User: I am looking at a nanobody modelled against the fibronectin type-III domain of human von Willebrand factor A domain-containing protein 1.

Target: RPQQLHATEITSSGFRLAWPPLLTADSGYYVLELVPSAQPGAARRQQLPGNATDWIWAGLDPDTDYDVALVPESNVRLLRPQILRVRTRPG

Starting nanobody: QLQLVESGGGLVQAGGSMRLSCAASRNVRNLLVGWHRQAPGKQRELVAKILLSVTGYADSVKGRFTISRDNTKNTVYLQMNSLKVEDTAVYYCAAEDLLEDYEYWGQGTQVTVSS

Modelled complex:
Amino acid sequence: RPQQLHATEITSSGFRLAWPPLLTADSGYYVLELVPSAQPGAARRQQLPGNATDWIWAGLDPDTDYDVALVPESNVRLLRPQILRVRTRPG
Amino acid sequence: QLQLVESGGGLVQAGGSMRLSCAASRNVRNLLVGWHRQAPGKQRELVAKILLSVTGYADSVKGRFTISRDNTKNTVYLQMNSLKVEDTAVYYCAAEDLLEDYEYWGQGTQVTVSS
């Protein structure tokens, strides 16, 4: 459980996502998505190399719930996507 | 509880198109929703998946199939174009709650592609 997608450094405008080393640069990549929980059409998306283990979402609204997904894509391993909800601090 | 009901299957000629629907009894935006298929004598395989708005596809259907979701109707679609005889299978809708580690399955809809 402690080796799953989690959020740290939560501010009023952003947060850091972190996850364990699940892939290498040669074995796949990740697609990250962030969307406000109440506004499903306002998605942000980021592709990262397979050796990435964190990402910072910035420029977010304060005091707002976001749904965040980590979707690994691999040609050698079948990995489950992960999801969590993160709320930014008040401004 | 979550109920999933597939519809839209049937008979279609090779090269044709068909759209499957998976109607859910509640919102499934935060669930990993996928279409799976099982041809006679073969193991069930994942064809397409969606979580939030991120999609993924099996190599055998990339460029031909598109998964989408309409959250106002709690429905997930599979648009299947350029169908081949090899796409003949029972297609199942499944939804997985990644936080609680449980899943729900529909009853399946038959797709038959004739040459």
């Amino acid at each position: 459980r402690p080796q799953q997608l989690h959020a740290t450094e939560i501010t009023s405008s952003g947060f850091r996502l972190a996850w364990p080393p699940l892939l290498t640069a040669d074995s796949g990549y990740y697609v990250l998505e962030l969307v406000p929980s109440a506004q499903p059409g306002a998605a942000r998306r980021q592709q990262l190399p397979g050796n990435a283990t964190d990402w910072i979402w910035a420029g977010l609204d304060p005091d707002t719930d976001y749904d965040v997904a980590l979707v690994p894509e691999s040609n050698v391993r079948l990995l489950r996507p992960q999801i969590l909800r993160v709320r930014t601090r008040p401004g | 509880q979550l109920q999933l009901v597939e519809s839209g299957g049937g008979l279609v000629q090779a090269g044709g198109s068909m759209r499957l629907s998976c109607a859910a009894s509640r919102n499934v935006r935060n669930l990993l929703v996928g279409w799976h298929r099982q041809a006679p004598g073969k193991q069930r395989e994942l064809v397409a998946k969606i979580l939030l708005s991120v999609t993924g596809y099996a190599d055998s259907v990339k460029g031909r199939f598109t998964i989408s979701r309409d959250n106002t109707k709690n429905t997930v679609y599979l648009q299947m174009n350029s169908l081949k005889v090899e796409d003949t299978a029972v297609y199942y809708c499944a939804a997985e709650d990644l936080l609680e580690d449980y899943e729900y399955w529909g009853q399946g809809t038959q797709v038959t592609v004739s040459s």

How does it sit?

Reply: It lies across the target's strands and neighbouring loops. With each chain numbered sequentially, rather than by an antibody scheme, CDR2 residues L51, L52 and I54's starting counterpart V54 cover a largely hydrophobic surface including target V31, V35, A69, V71 and I83. Binder S53 hydrogen-bonds to target E33 and R45. In CDR1, R29 forms a salt bridge with target D67, while N30 and L32 touch target I83 and P81, respectively. In CDR3, L98 rests against target R80 and P81, and E96 and D101 both pair with that arginine.

Every structure and outcome here comes from computed predictions of the interface, not from measurement.

User: What happens with E96I and L98K?

Reply: This candidate is a far poorer predicted binder. Binder E96 paired with target R80 and L98 lay alongside it, but now the nanobody cannot be placed reliably. Removing an acid while adding a positive charge near an arginine is a plausible cause, though the two effects cannot be separated.

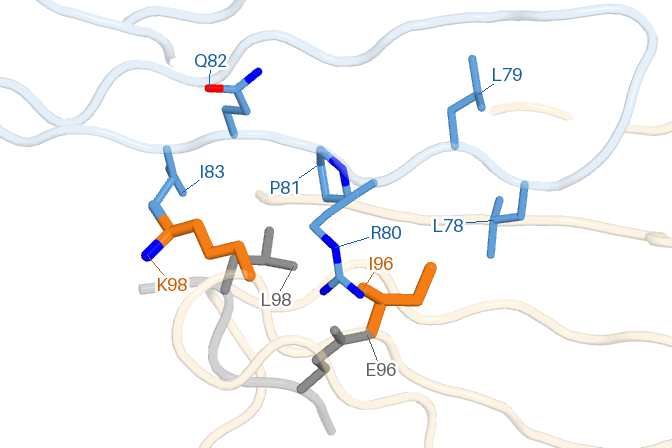
E96I and L98K near target R80 and P81, with old side chains gray, new ones orange and target residues blue. In every panel, a dashed line is a polar contact in that particular model; the text counts only contacts that most of the models share.

User: What about K49R with S53Q?

Reply: Predicted affinity is about the same, so the parent sequence stays. Binder K49 only grazed the target, whereas R49 forms a salt bridge with target E73 and hydrogen-bonds to the backbone of P72 and L79. Binder Q53 still bonds to target E33 and R45. Losses elsewhere, including the bridge from binder D101 to target R80, may cancel the gains.

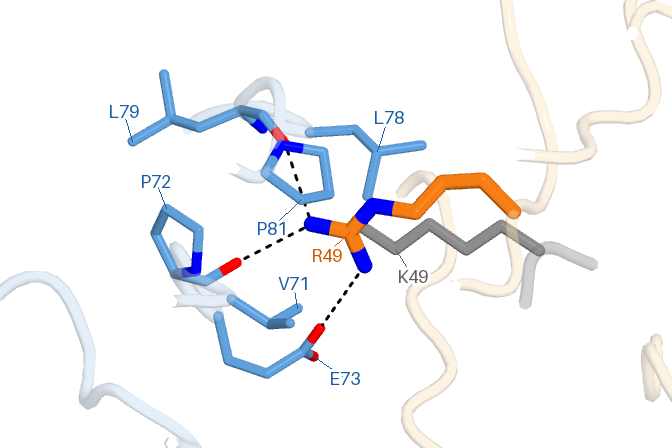
K49R beside target P72, E73, L78 and L79.

User: And L52H with T55R?

Reply: The pair underperforms badly in silico. Binder L52 nestled among target V35, D67, A69 and I83, while T55 only brushed target E73. No dependable binding arrangement emerges afterward. A polar histidine may suit that mostly hydrophobic patch poorly, but the arginine could also contribute.

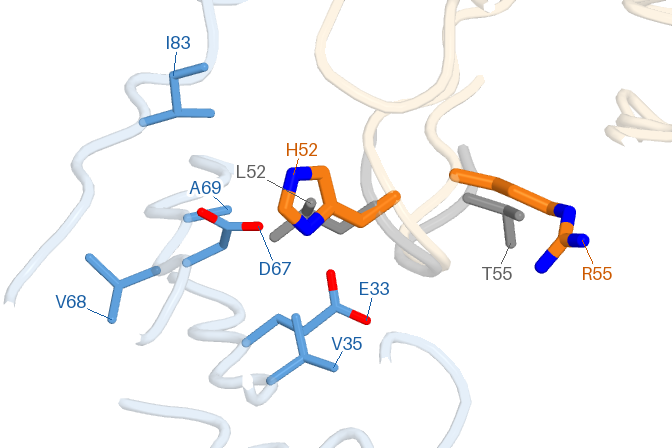
L52H and T55R with target V35, D67, A69 and I83.

User: What does V54I do alone?

Reply: It is predicted to boost binding, and it joins the parent sequence. Like the valine, this CDR2 isoleucine lies against target V31, E33 and V71. Its backbone hydrogen bond to E33 is absent in this model, while binder L52 gains contact with that glutamate. The extra carbon probably covers the strand surface more fully while preserving the branched shape.

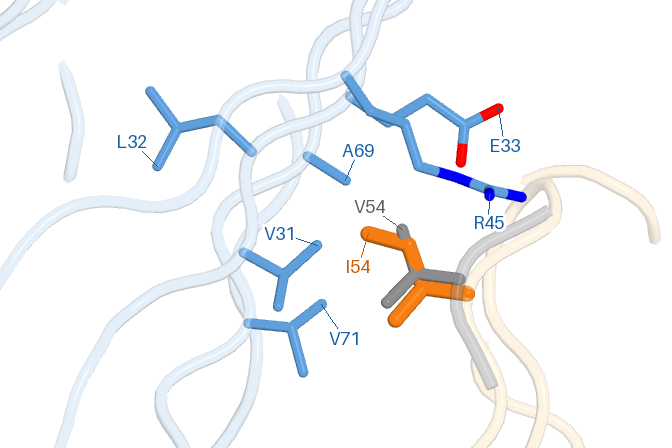
V54I against target V31, E33 and V71.

User: How do N30T and S53R fare on that parent sequence?

Reply: They leave predicted binding essentially unchanged and are not kept. Binder T30 touches target I83, as the asparagine did. Binder R53 trades the serine's side-chain hydrogen bonds for one to the backbone of target P40, and it touches A43, with backbone bonds to E33 and R45. The longer reach seems to bring no net benefit.

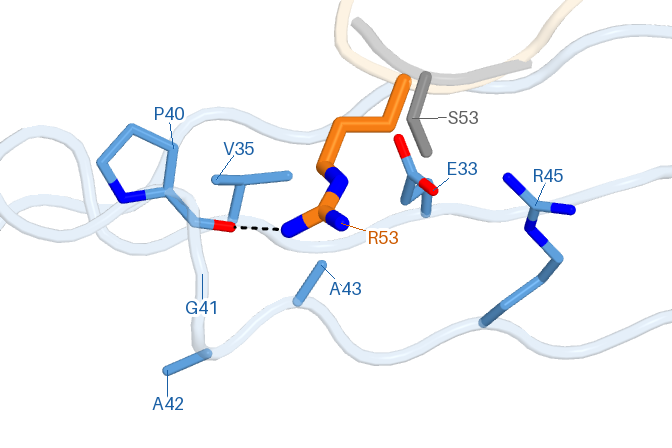
S53R among target E33, P40, A43 and R45.

User: What comes of N30H and L52W?

Reply: Predicted affinity is far lower. Binder N30 and L52 both met target I83, with the leucine also spanning the nearby strands, and the new candidate has no trustworthy placement. Tryptophan may be too bulky for the leucine's site, although the histidine's share is unknown.

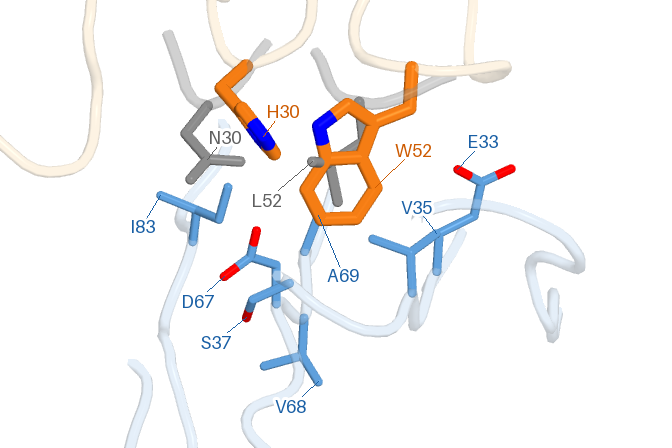
N30H and L52W near target V35, A69 and I83.

User: How about L98Y and L99F in CDR3?

Reply: Together they are predicted to diminish binding sharply. Binder position 98 moves from target P81 to Q82 and I83, while position 99 extends from target I83 to L84 and R85. Binder D101 loses its bridge to target R80, and R29 loses a hydrogen bond to the backbone of target S37. The rings appear to gain surface at the cost of displacing these polar contacts.

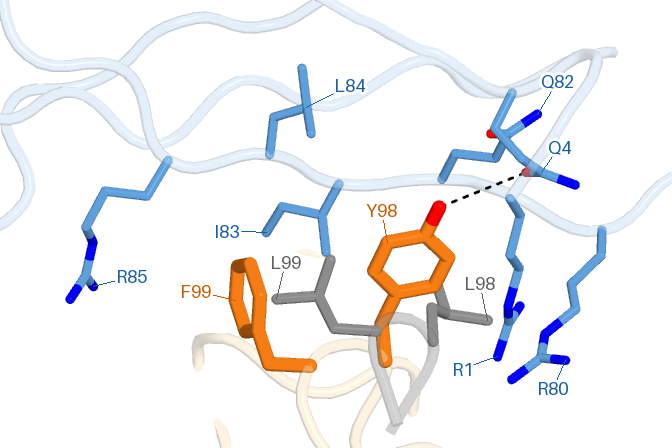
L98Y and L99F along target Q82, I83, L84 and R85.

User: And E96W with L98S?

Reply: This is a much poorer predicted binder than the parent sequence. Binder E96 supplied a charge partner for target R80, and L98 covered target P81. Tryptophan has no charge and serine offers little hydrophobic surface, which may explain why no convincing complex is predicted.

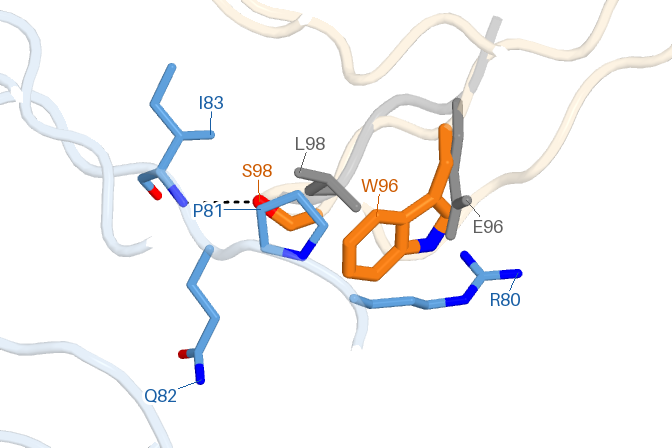
E96W and L98S beside target R80 and P81.

User: What does E96D do?

Reply: It performs on a par with the parent sequence in silico, so E96 stays. The aspartate keeps the salt bridge to target R80, and binder L98 picks up contact with target I83. Here the negative charge seems to matter more than the length of the side chain.

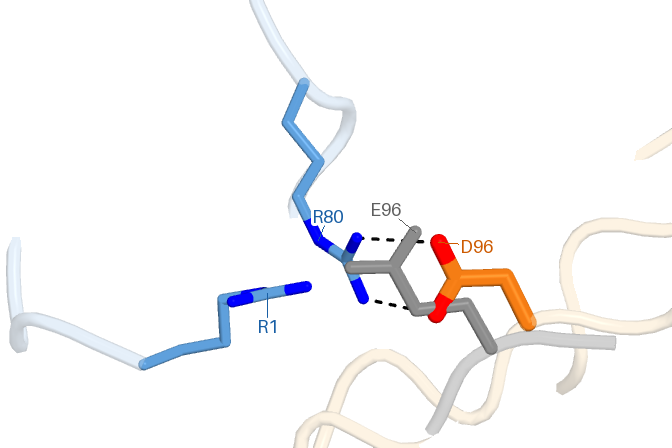
E96D with target R1 and R80.

User: What about S53D and E96Q?

Reply: Predicted affinity is lower. Binder D53 has backbone hydrogen bonds to target E33 and R45, but puts a negative charge beside E33, where the serine's hydroxyl had bonded. Binder Q96 hardly reaches target R80, and its salt bridge is gone. Repulsion at one site and lost attraction at the other could both contribute.

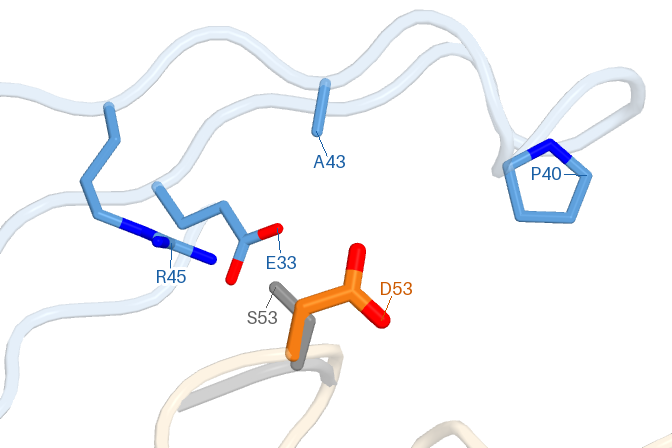
S53D near target E33 and R45.

User: And L98Y by itself?

Reply: It underperforms by a wide margin in silico. The leucine sat against target P81, and with tyrosine the nanobody has no reliable position. This substitution alone is therefore enough for a large predicted loss, perhaps because a long, rigid ring fits poorly against that target loop.

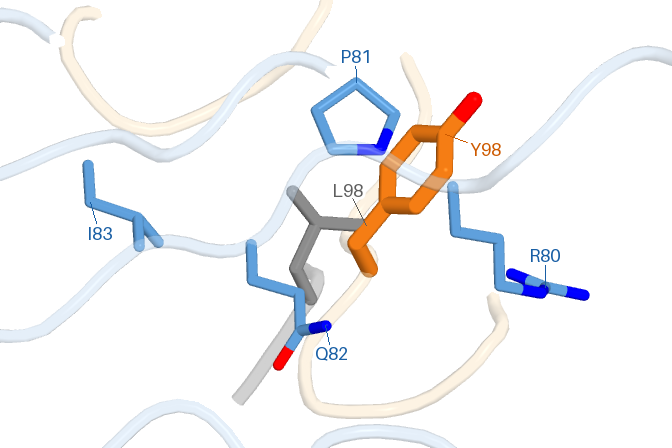
L98Y beside target R80, P81, Q82 and I83.

User: How does E96Y with D101Q compare?

Reply: That candidate is a poorer predicted binder. Both original acids formed salt bridges with target R80. Binder Y96 still leans on the arginine and hydrogen-bonds to it, but Q101 makes no lasting contact. Neutral contacts apparently do not replace the charge pairing.

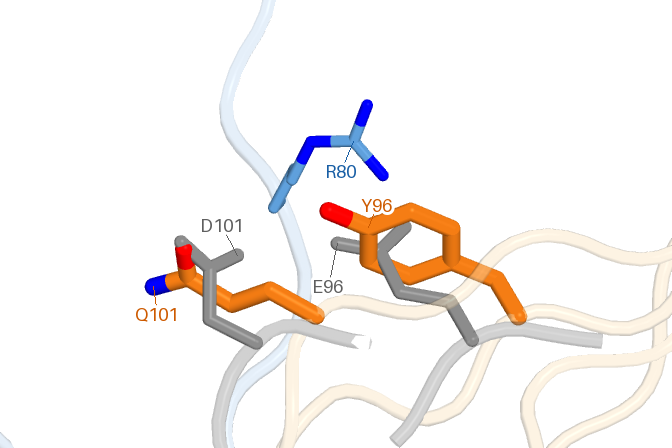
E96Y and D101Q around target R80.

User: What if D97Y accompanies L98Y?

Reply: Binding is predicted to diminish greatly. Binder D97 had no consistent target contact, L98 touched target P81, and the altered nanobody cannot be positioned with confidence. Since L98Y does this alone, the result says little about position 97.

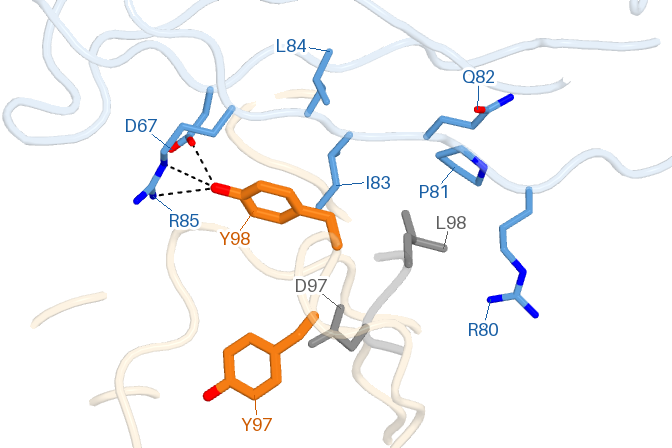
D97Y and L98Y near target R80, P81, I83 and R85.

User: What happens with N30T and L99R?

Reply: This candidate outperforms the parent sequence in silico, and both substitutions are carried forward. Both positions touch target I83 before and after, and binder L98 now reaches it too. These small differences do not clearly explain the gain. N30T brought no net change alongside S53R, but neither of the present substitutions is tested alone, so the credit belongs to the pair.

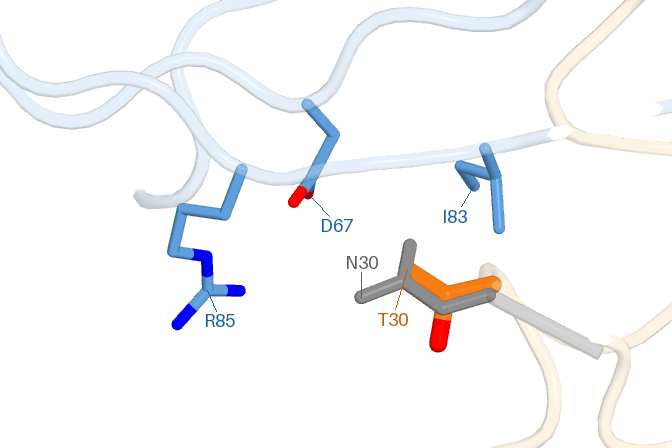
N30T beside target D67, I83 and R85.

User: From there, what do R29S and L32E do?

Reply: They lower predicted affinity. Binder R29 paired with target D67 and bonded to the backbone of S37, whereas the short serine holds no steady contact. Binder E32 still meets target P81, but brings a charge to a nonpolar ring. Binder L98 also loses target R80 and I83, and new contacts from CDR2 apparently do not compensate.

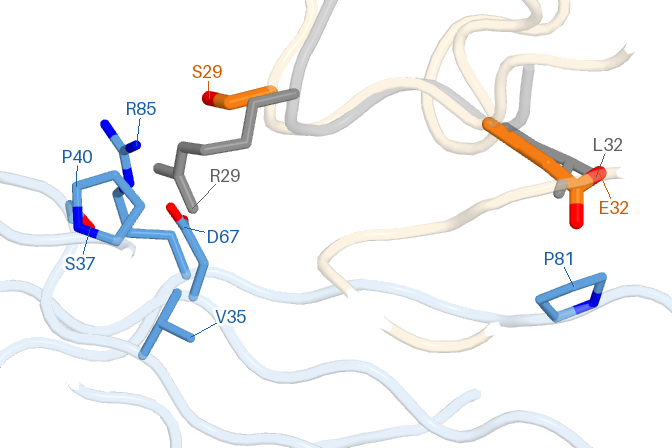
R29S and L32E with target S37, D67 and P81.

User: And R29Q with L52M?

Reply: The result is a far poorer predicted binder. Binder Q29 touches target P40 and hydrogen-bonds to D67, but lacks the arginine's salt bridge and its bond to target S37. Binder M52 retains the leucine's neighbours except target I83. The lost charge, the unbranched side chain or both may be responsible.

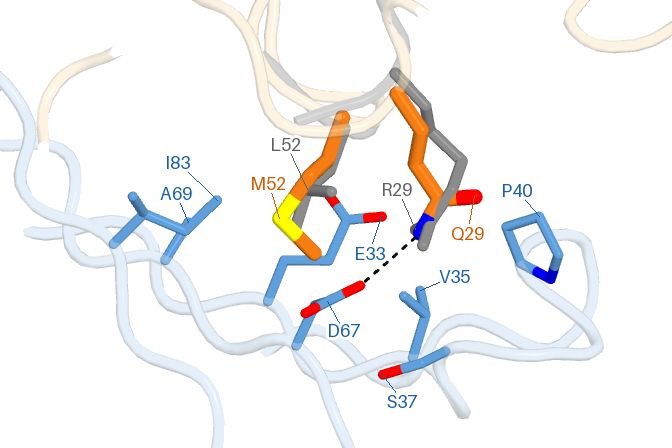
R29Q and L52M among target V35, P40, D67 and I83.

User: Which design comes out best overall?

Reply: The one carrying N30T, V54I and L99R. It is a far better predicted binder than the start, although confidence in its modelled interface is only moderate.

Final nanobody: QLQLVESGGGLVQAGGSMRLSCAASRNVRTLLVGWHRQAPGKQRELVAKILLSITGYADSVKGRFTISRDNTKNTVYLQMNSLKVEDTAVYYCAAEDLREDYEYWGQGTQVTVSS

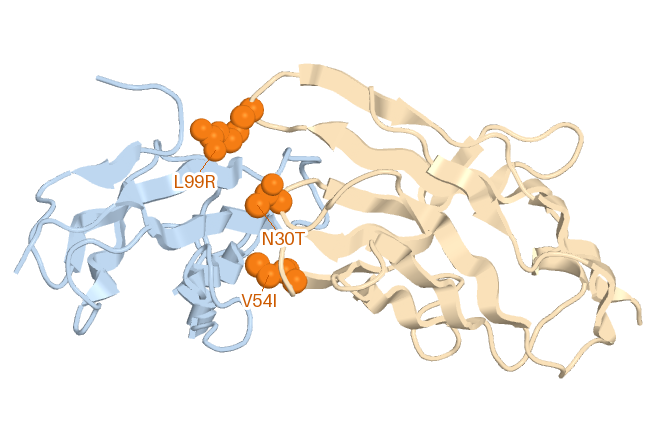
The final complex, with the target pale blue, the binder pale orange and the N30T, V54I and L99R side chains as orange spheres.

User: So what does this target want from a binder?

Reply: The predictions favor branched hydrophobic side chains over its strands: binder L51 and L52 around target A69, with L52 also reaching V35 and I83, and I54 against target V31 and V71. Isoleucine at 54 is the only gain traced to a single substitution. Binder L32 and L98 cover target P81, and T30 and R99 are favored together beside target I83.

Around that surface, they favor complementary charges: binder R29 for target D67, and acids at 96 and 101 for target R80, with either glutamate or aspartate at 96. Binder position 53 suits a hydrogen-bonding residue such as serine, and glutamine or arginine appears tolerable in the combinations tried.

The clearest thing to avoid is tyrosine at 98. Paired substitutions also argue, less directly, against other replacements of L98, replacing L52 or R29, neutralizing the acids facing target R80, and adding acids at binder positions 32 or 53.